The target is heat shock protein beta-11 from Schistosoma.

Target sequence: MDCVSGSDGCFVSFATSWGKSHPPENVLDKRKGSFWITTGLFPQMLVISLDQPRKVSQIKIVTSRVKALCVETSSHTEPDNFTLKFEKTLPHSDGQLQITELPINDTHLHHVRLKILSGYNHFVAVYKVLFDGK

Starting binder sequence: MGKIKRVVEFSALFIDPENVVIGRLFEDEDGKRYIESEVLRIDDVEENKEEIKEAMKKFVKKYGFSEKLVDEALEENSNWSDIRMSDYKLN

Predicted complex (target, then binder):
């Protein structure tokens, strides 16, 4: 099975805020309308780990009201030694989703860290983090 | 989380075309800040403006503030897409 299509074989290994109604695990589930809503001040972080290192060509990230976004990756067994892959101020899309598609072309991806450094409001939402192994 | 010292901001805003987040940014007695929120799923803003208004009033009232603050904020924000009230209006 190519277990890096969508979010199969992935889990949230760390998040800086967690609420019962909209927890960070929602970014990996199959429901299109679910999301993680942040409940603390910036910076907010989310680490997604693959069950084993895999080839990943692209990561798709769907958010709302995120301003400064960093995406980092690691090939280590532990979620450490992250390398910066993307850093950008996302455009304000008042009431519309923000879609970030990252061509990362990594043959040994183990962990992805999303760092939300600021937002267009004091809370932001992350809807999905999807991986493409092709 | 400690005892709530003050409410810094109450807001209502769309995070996508189908969801309004009604939120309270507050500060506890240790100076830490937190967000409490309620999510409303909405099919159409224009057809559901009264429902949004009532949800905002329930949220504000839940935390001990006057429902009139919602009426005043909505009069000041014609598109209803990003409503904010400072803590001086809430306290």
């Amino acid at each position: 099975m190519d277990c890096v299509s969508g979010s199969d074989g992935c889990f949230v290994s760390f998040a800086t805020s967690w609420g019962k109604s909209h927890p960070p695990e929602n970014v990996l589930d199959k429901r299109k309308g679910s999301f993680w809503i942040t409940t603390g001040l910036f910076p907010q972080m989310l680490v997604i780990s693959l069950d084993q290192p895999r080839k990943v060509s692209q990561i798709k990230i769907v958010t709302s009201r995120v301003k400064a976004l960093c995406v980092e990756t690691s090939s280590h067994t532990e979620p450490d030694n992250f390398t910066l892959k993307f850093e950008k101020t996302l455009p304000h899309s008042d009431g519309q989703l923000q879609i970030t598609e990252l061509p990362i072309n990594d043959t040994h991806l183990h962990h992805v860290r999303l760092k939300i450094l600021s937002g267009y409001n004091h809370f932001v939402a992350v809807y999905k983090v999807l991986f493409d192994g092709k | 989380m400690g005892k709530i010292k003050r409410v810094v901001e109450f807001s209502a805003l769309f995070i996508d075309p189908e969801n309004v987040v009604i939120g309270r940014l507050f500060e506890d007695e240790d100076g830490k800040r937190y967000i409490e929120s309620e999510v409303l799923r909405i099919d159409d803003v224009e057809e559901n403006k009264e429902e949004i208004k009532e949800a905002m009033k329930k949220f504000v009232k839940k935390y001990g503030f006057s429902e009139k603050l919602v009426d005043e904020a909505l009069e000041e924000n014609s598109n209803w897409s990003d409503i904010r009230m400072s803590d001086y209006k809430l306290n």

All structures and binding effects here are model predictions, so experiments might show something different.

Q: Say whether L13->V in the binder raises predicted binding.

A: It does. In the binder's first strand, valine rests against target R65, N121 and F123 just as leucine does, although binder I35 loses its contact with target F123. The short, beta-branched valine favors strand geometry and may fit this spot more neatly. This design becomes the baseline.

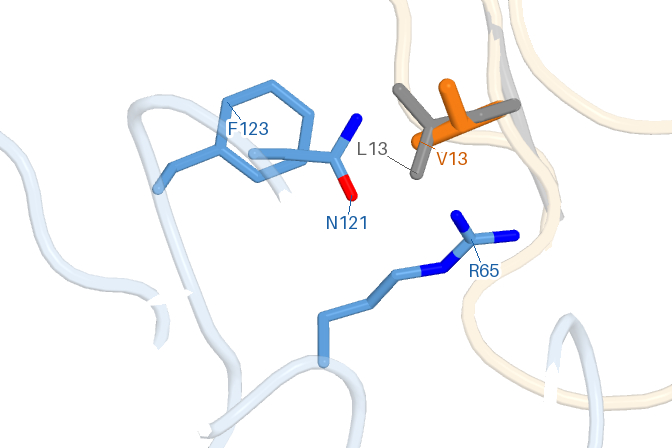
L13->V beside target R65, N121 and F123, with the old side chain gray, the new one orange and the target residues blue. The close-ups each come from a single predicted structure, whose polar contacts are dashed; only those that persist from model to model count as bonds in the text.

Q: Give me a call on D82->E: keep, cut, or indifferent?

A: Indifferent; predicted binding is about flat. From the binder's fourth strand, either acid forms a salt bridge with target R65, which suggests that the pairing tolerates extra length without profiting from it. The baseline retains D82.

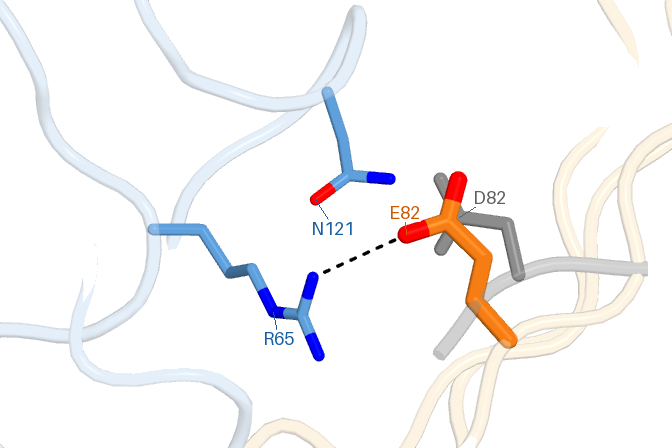
D82->E with target R65 and N121.

Q: Is modelled binding better after V13->M, or not?

A: Not. It's worse. Methionine meets the same target residues as valine, R65, N121 and F123, but nearby binder I15 loses its backbone hydrogen bond to target Y127. A long, flexible side chain may keep the first strand from settling as closely. Valine stays.

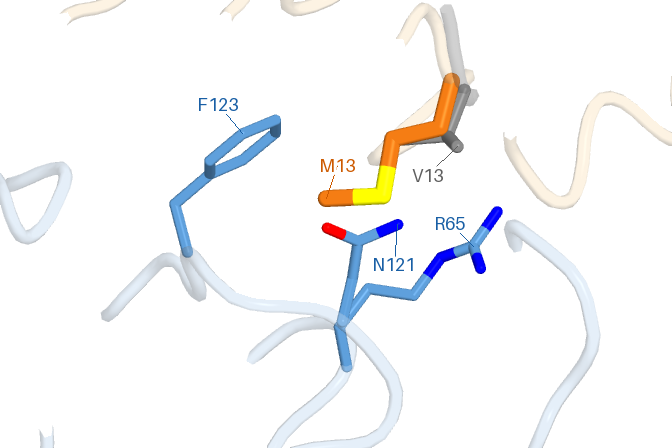
V13->M with target R65, N121 and F123.

Q: Quick sanity check on N19->H/S37->V: gain, loss, or wash?

A: A predicted gain. In the second strand, histidine lies against target F35, as asparagine does. In the third, binder S37 only grazes target I37, whereas valine nestles against both I37 and F123 of the target. Better coverage of this hydrophobic patch is a plausible cause, though the step cannot separate the substitutions. Both enter the baseline.

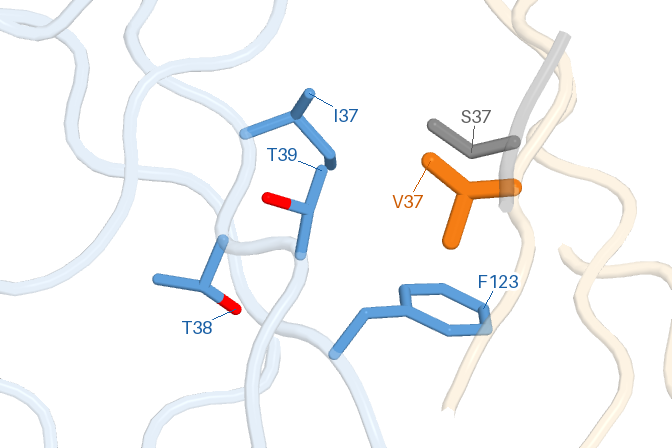
S37->V with target I37, T38, T39 and F123.

Q: Say whether P17->Q/V21->F raises predicted binding.

A: It doesn't; it lowers it sharply. In the baseline, binder loop residue P17 brushes target G95, and second-strand V21 sits against target I37 and F123. The variant cannot be placed reliably on the target, so its contacts are unknown. Phenylalanine may overfill the patch, or losing proline may loosen the loop. Neither is kept.

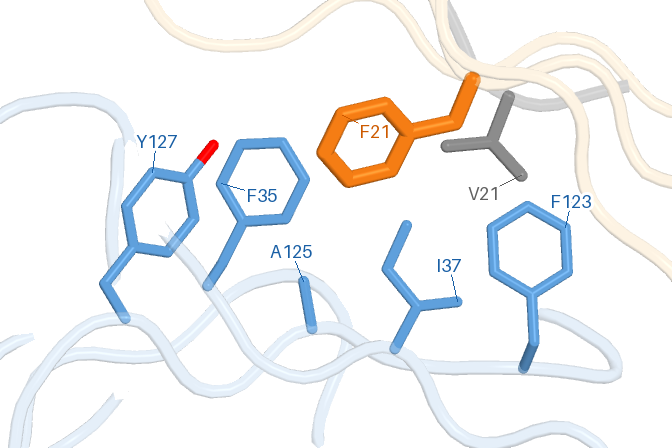
V21->F with target F35, I37, F123, A125 and Y127.

Q: Give me a call on R41->E: keep, cut, or indifferent?

A: Keep; computed binding improves greatly. Neither side chain at this third-strand position makes a lasting contact with the target, and binder E9 stops leaning on target H122, so the contacts don't explain the gain. Reversing the charge might help through longer-range electrostatics or the binder's own fold. E41 joins the baseline.

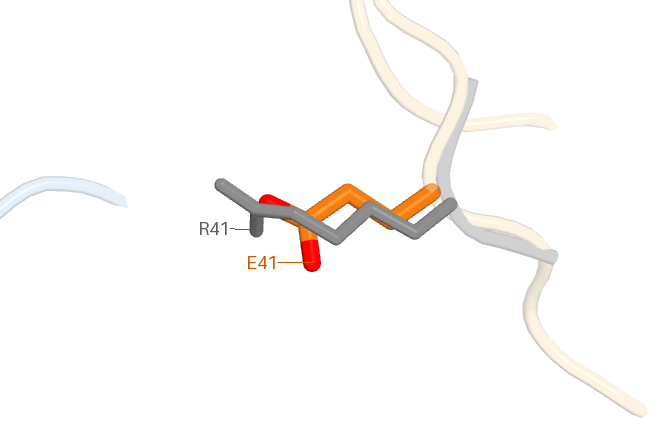
R41->E, with no target residue near enough to draw.

Q: Is modelled binding better after V20->L, or not?

A: Not. It's much worse. Neither valine nor leucine steadily engages the target from this second-strand site, yet binder F14 loses its backbone hydrogen bond to target R65. The larger leucine may disturb the binder's own packing and shift the first strand. The baseline keeps V20.

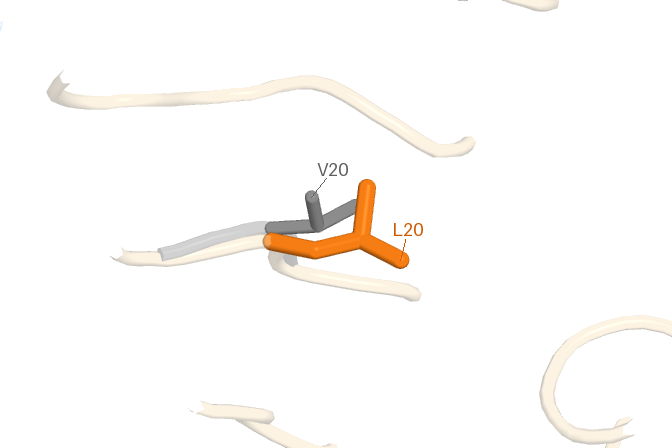
V20->L, with no target residue within drawing distance.

Q: Quick sanity check on Y34->F/I35->V: gain, loss, or wash?

A: A large predicted loss. Both sites are in the third strand, where position 34 has no persistent target contact before or after. Binder I35 spans target T39, G40, L41 and H122, while valine holds only T39. The hydrogen bond from binder D82 to target N121 also goes. Reduced coverage could be responsible, but this step alone cannot exclude the missing tyrosine hydroxyl. Both are dropped.

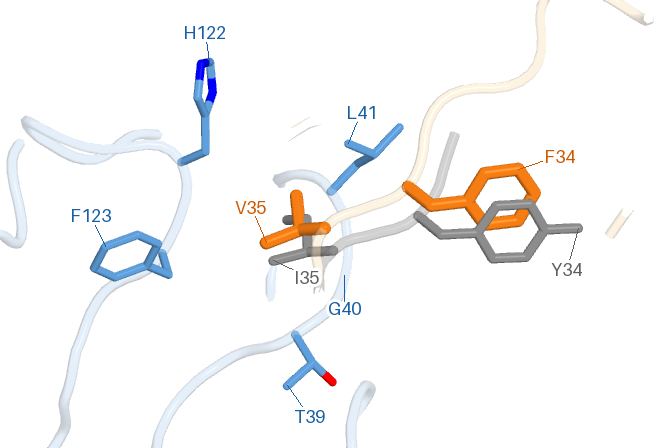
Y34->F/I35->V with target T39, G40, L41, H122 and F123.

Q: Say whether R84->H raises predicted binding.

A: It doesn't; it lowers it a great deal. Binder R84, in the fourth strand, hydrogen-bonds to the backbone of target Y120. Histidine merely skims target N121, and binder D82 loses its bond to that same residue. Histidine probably lacks the reach to replace arginine as a donor here, so R84 remains.

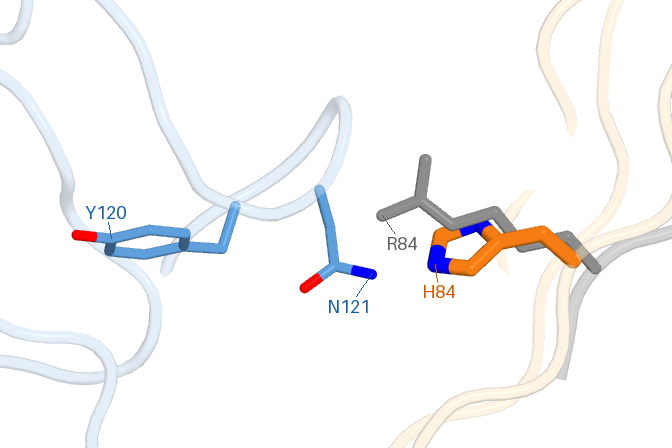
R84->H with target Y120 and N121.

Q: Give me a call on R33->P: keep, cut, or indifferent?

A: Cut; computed binding worsens severely. Proline preserves arginine's contact with target L41, and binder E9 even settles back against target H122, so the contacts leave the drop unexplained. Proline lacks a backbone NH and restricts backbone angles, which may distort the third strand.

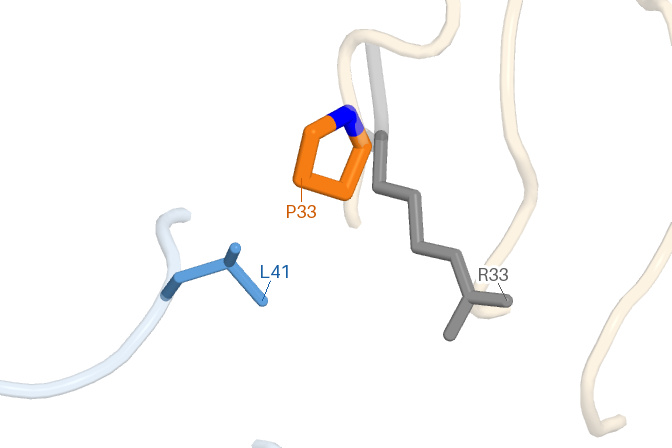
R33->P beside target L41.

Q: Is modelled binding better after H19->E/R33->N, or not?

A: Not. It's far worse. In the baseline, binder H19 lies on target F35 and binder R33 on target L41; the variant has no dependable bound arrangement to compare. A carboxylate may be a poor partner for the aromatic ring, and asparagine lacks arginine's long aliphatic stem. Either or both could be responsible, and neither is carried forward.

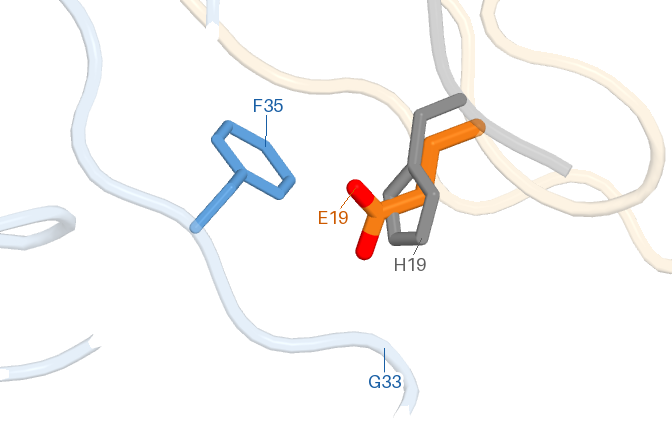
H19->E with target G33 and F35.

Q: Quick sanity check on N79->D/S81->N: gain, loss, or wash?

A: A predicted loss. In this binder loop, N79 has only a glancing contact with target D94, and aspartate puts a like charge beside it. Binder S81 makes a backbone hydrogen bond to target R65 and also bonds to target D94, whereas asparagine hardly engages either. The bond from binder D82 to target N121 disappears too. Repulsion and lost hydrogen bonds may both contribute, and the baseline stands.

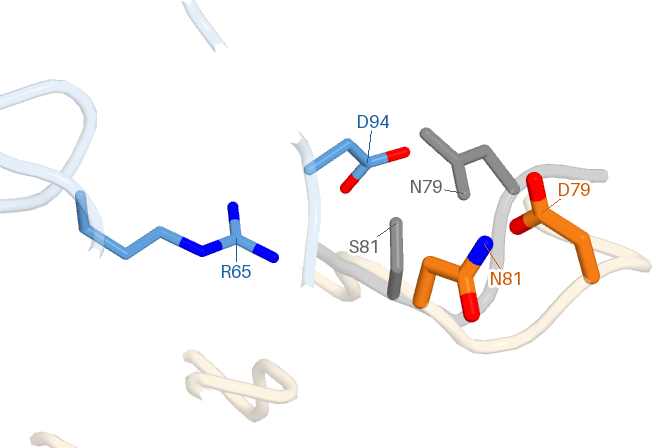
N79->D/S81->N with target R65 and D94.

Q: Say whether K89->E raises predicted binding.

A: It doesn't; it lowers it. This loop position near the binder's C-terminus has no stable target contact with either charge. Binder D82 loses its hydrogen bond to target N121, for no evident reason. Set beside R41->E, the step suggests that the effect of added negative charge depends on where it goes. K89 stays.

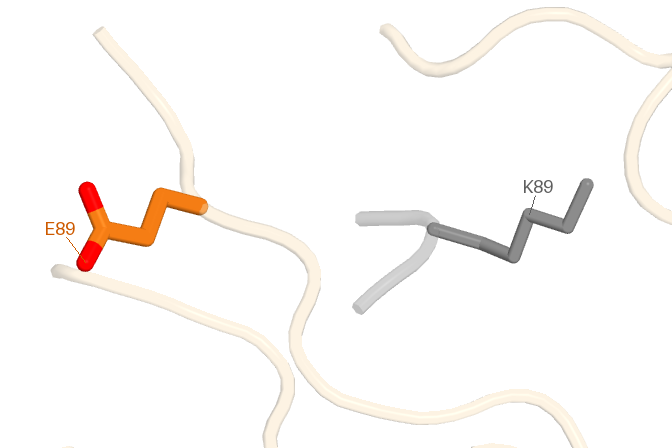
K89->E, with the old binder laid onto the new pose and no target residue close enough to draw.

Q: Give me a call on I35->V alone: keep, cut, or indifferent?

A: Cut; computed binding falls steeply. Isoleucine's snug fit against target T39, G40, L41 and H122 fades to light contact. Binder D82 loses its bond to target N121, while binder E9 regains packing with target H122. Removing a single carbon is thus enough for a large predicted loss without Y34->F, probably because valine leaves this surface underfilled.

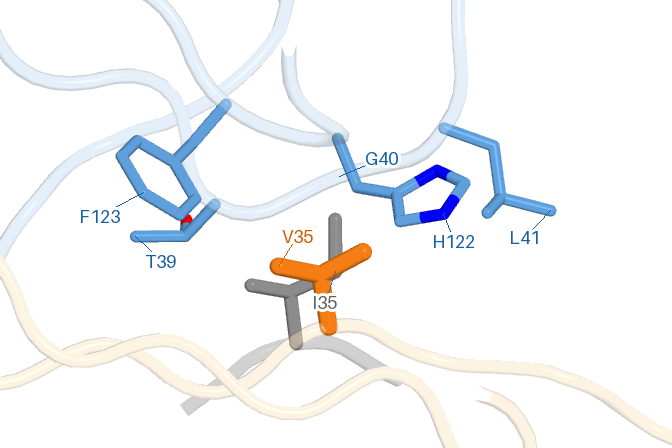
I35->V with target T39, G40, L41, H122 and F123.

Q: Is modelled binding better after F14->S, or not?

A: Not better; essentially unchanged. This first-strand residue bonds to target R65 through the backbone, which serine does as well. The aromatic ring therefore seems to add little at the interface. The baseline keeps F14.

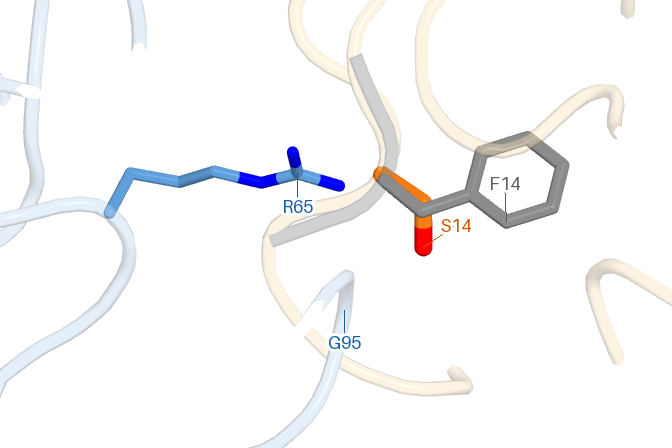
F14->S with target R65 and G95.

Q: Quick sanity check on I35->M: gain, loss, or wash?

A: A heavy predicted loss. Methionine keeps target T39 and H122 and reaches F123, but gives up G40 and L41, and binder D82 again loses its bond to target N121. Since a shorter and a longer hydrophobic side chain both fare badly, the site appears to need isoleucine's particular shape. I35 is retained.

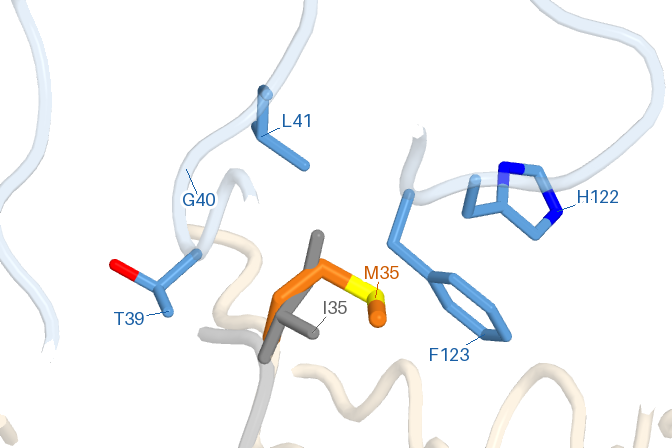
I35->M with target T39, G40, L41, H122 and F123.

Q: Say whether S81->Y raises predicted binding.

A: It doesn't; it lowers it. The binder loop keeps its backbone hydrogen bond to target R65, but tyrosine presses against target D94 where serine hydrogen-bonds to it. Asparagine also loses that bond, suggesting that a small hydroxyl side chain is well placed for this carboxylate. S81 stays.

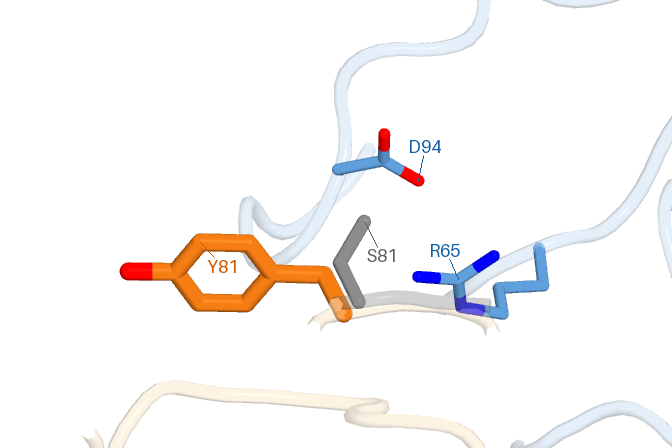
S81->Y with target R65 and D94.

The best design overall carries L13->V/N19->H/S37->V/R41->E. It is predicted to bind far better than the starting binder, and its interface is modelled with confidence.

Final binder sequence: MGKIKRVVEFSAVFIDPEHVVIGRLFEDEDGKRYIEVEVLEIDDVEENKEEIKEAMKKFVKKYGFSEKLVDEALEENSNWSDIRMSDYKLN

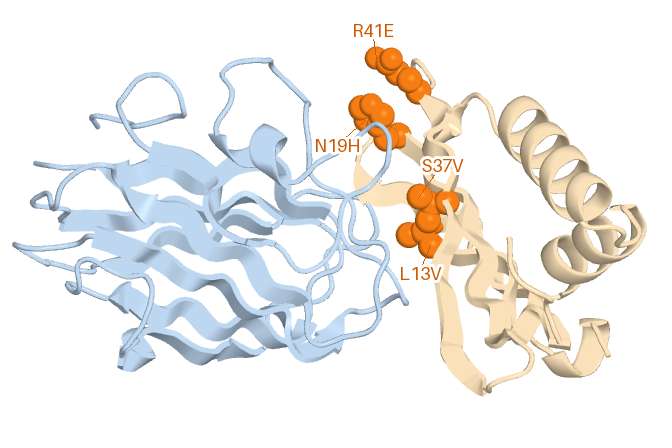
The whole final complex, with the target pale blue, the binder pale orange and the side chains that differ from the start as orange spheres.

The predictions favor a binder whose first strand lies close along the target, with backbone hydrogen bonds from position 14 to target R65 and from I15 to target S64 and Y127. Position 14 accepts phenylalanine or serine, while 13 prefers valine to leucine or methionine. Beta-branched hydrophobic residues supply much of the packing: binder V13, V21 and V37 gather around target F123, binder I15 and V39 join H19 on target F35, and binder I35 covers target T39, G40, L41 and H122.

Around these, the favored design places polar side chains of suitable reach. Binder S81 offers a small hydroxyl to target D94, an acid at 82 pairs with target R65, and the long R84 reaches the backbone of target Y120. Binder E9 and D16 hydrogen-bond to target H122 and Y127 respectively, though neither is varied here. Away from direct contact, the predictions prefer glutamate at binder position 41, valine at 20 and lysine at 89.

They disfavor trading binder I35 for valine or methionine, putting proline into the strand at 33, shortening R84 to histidine and enlarging S81. A bulky ring at 21 and acids at 19 or 79 also look risky, though that evidence comes only from paired substitutions.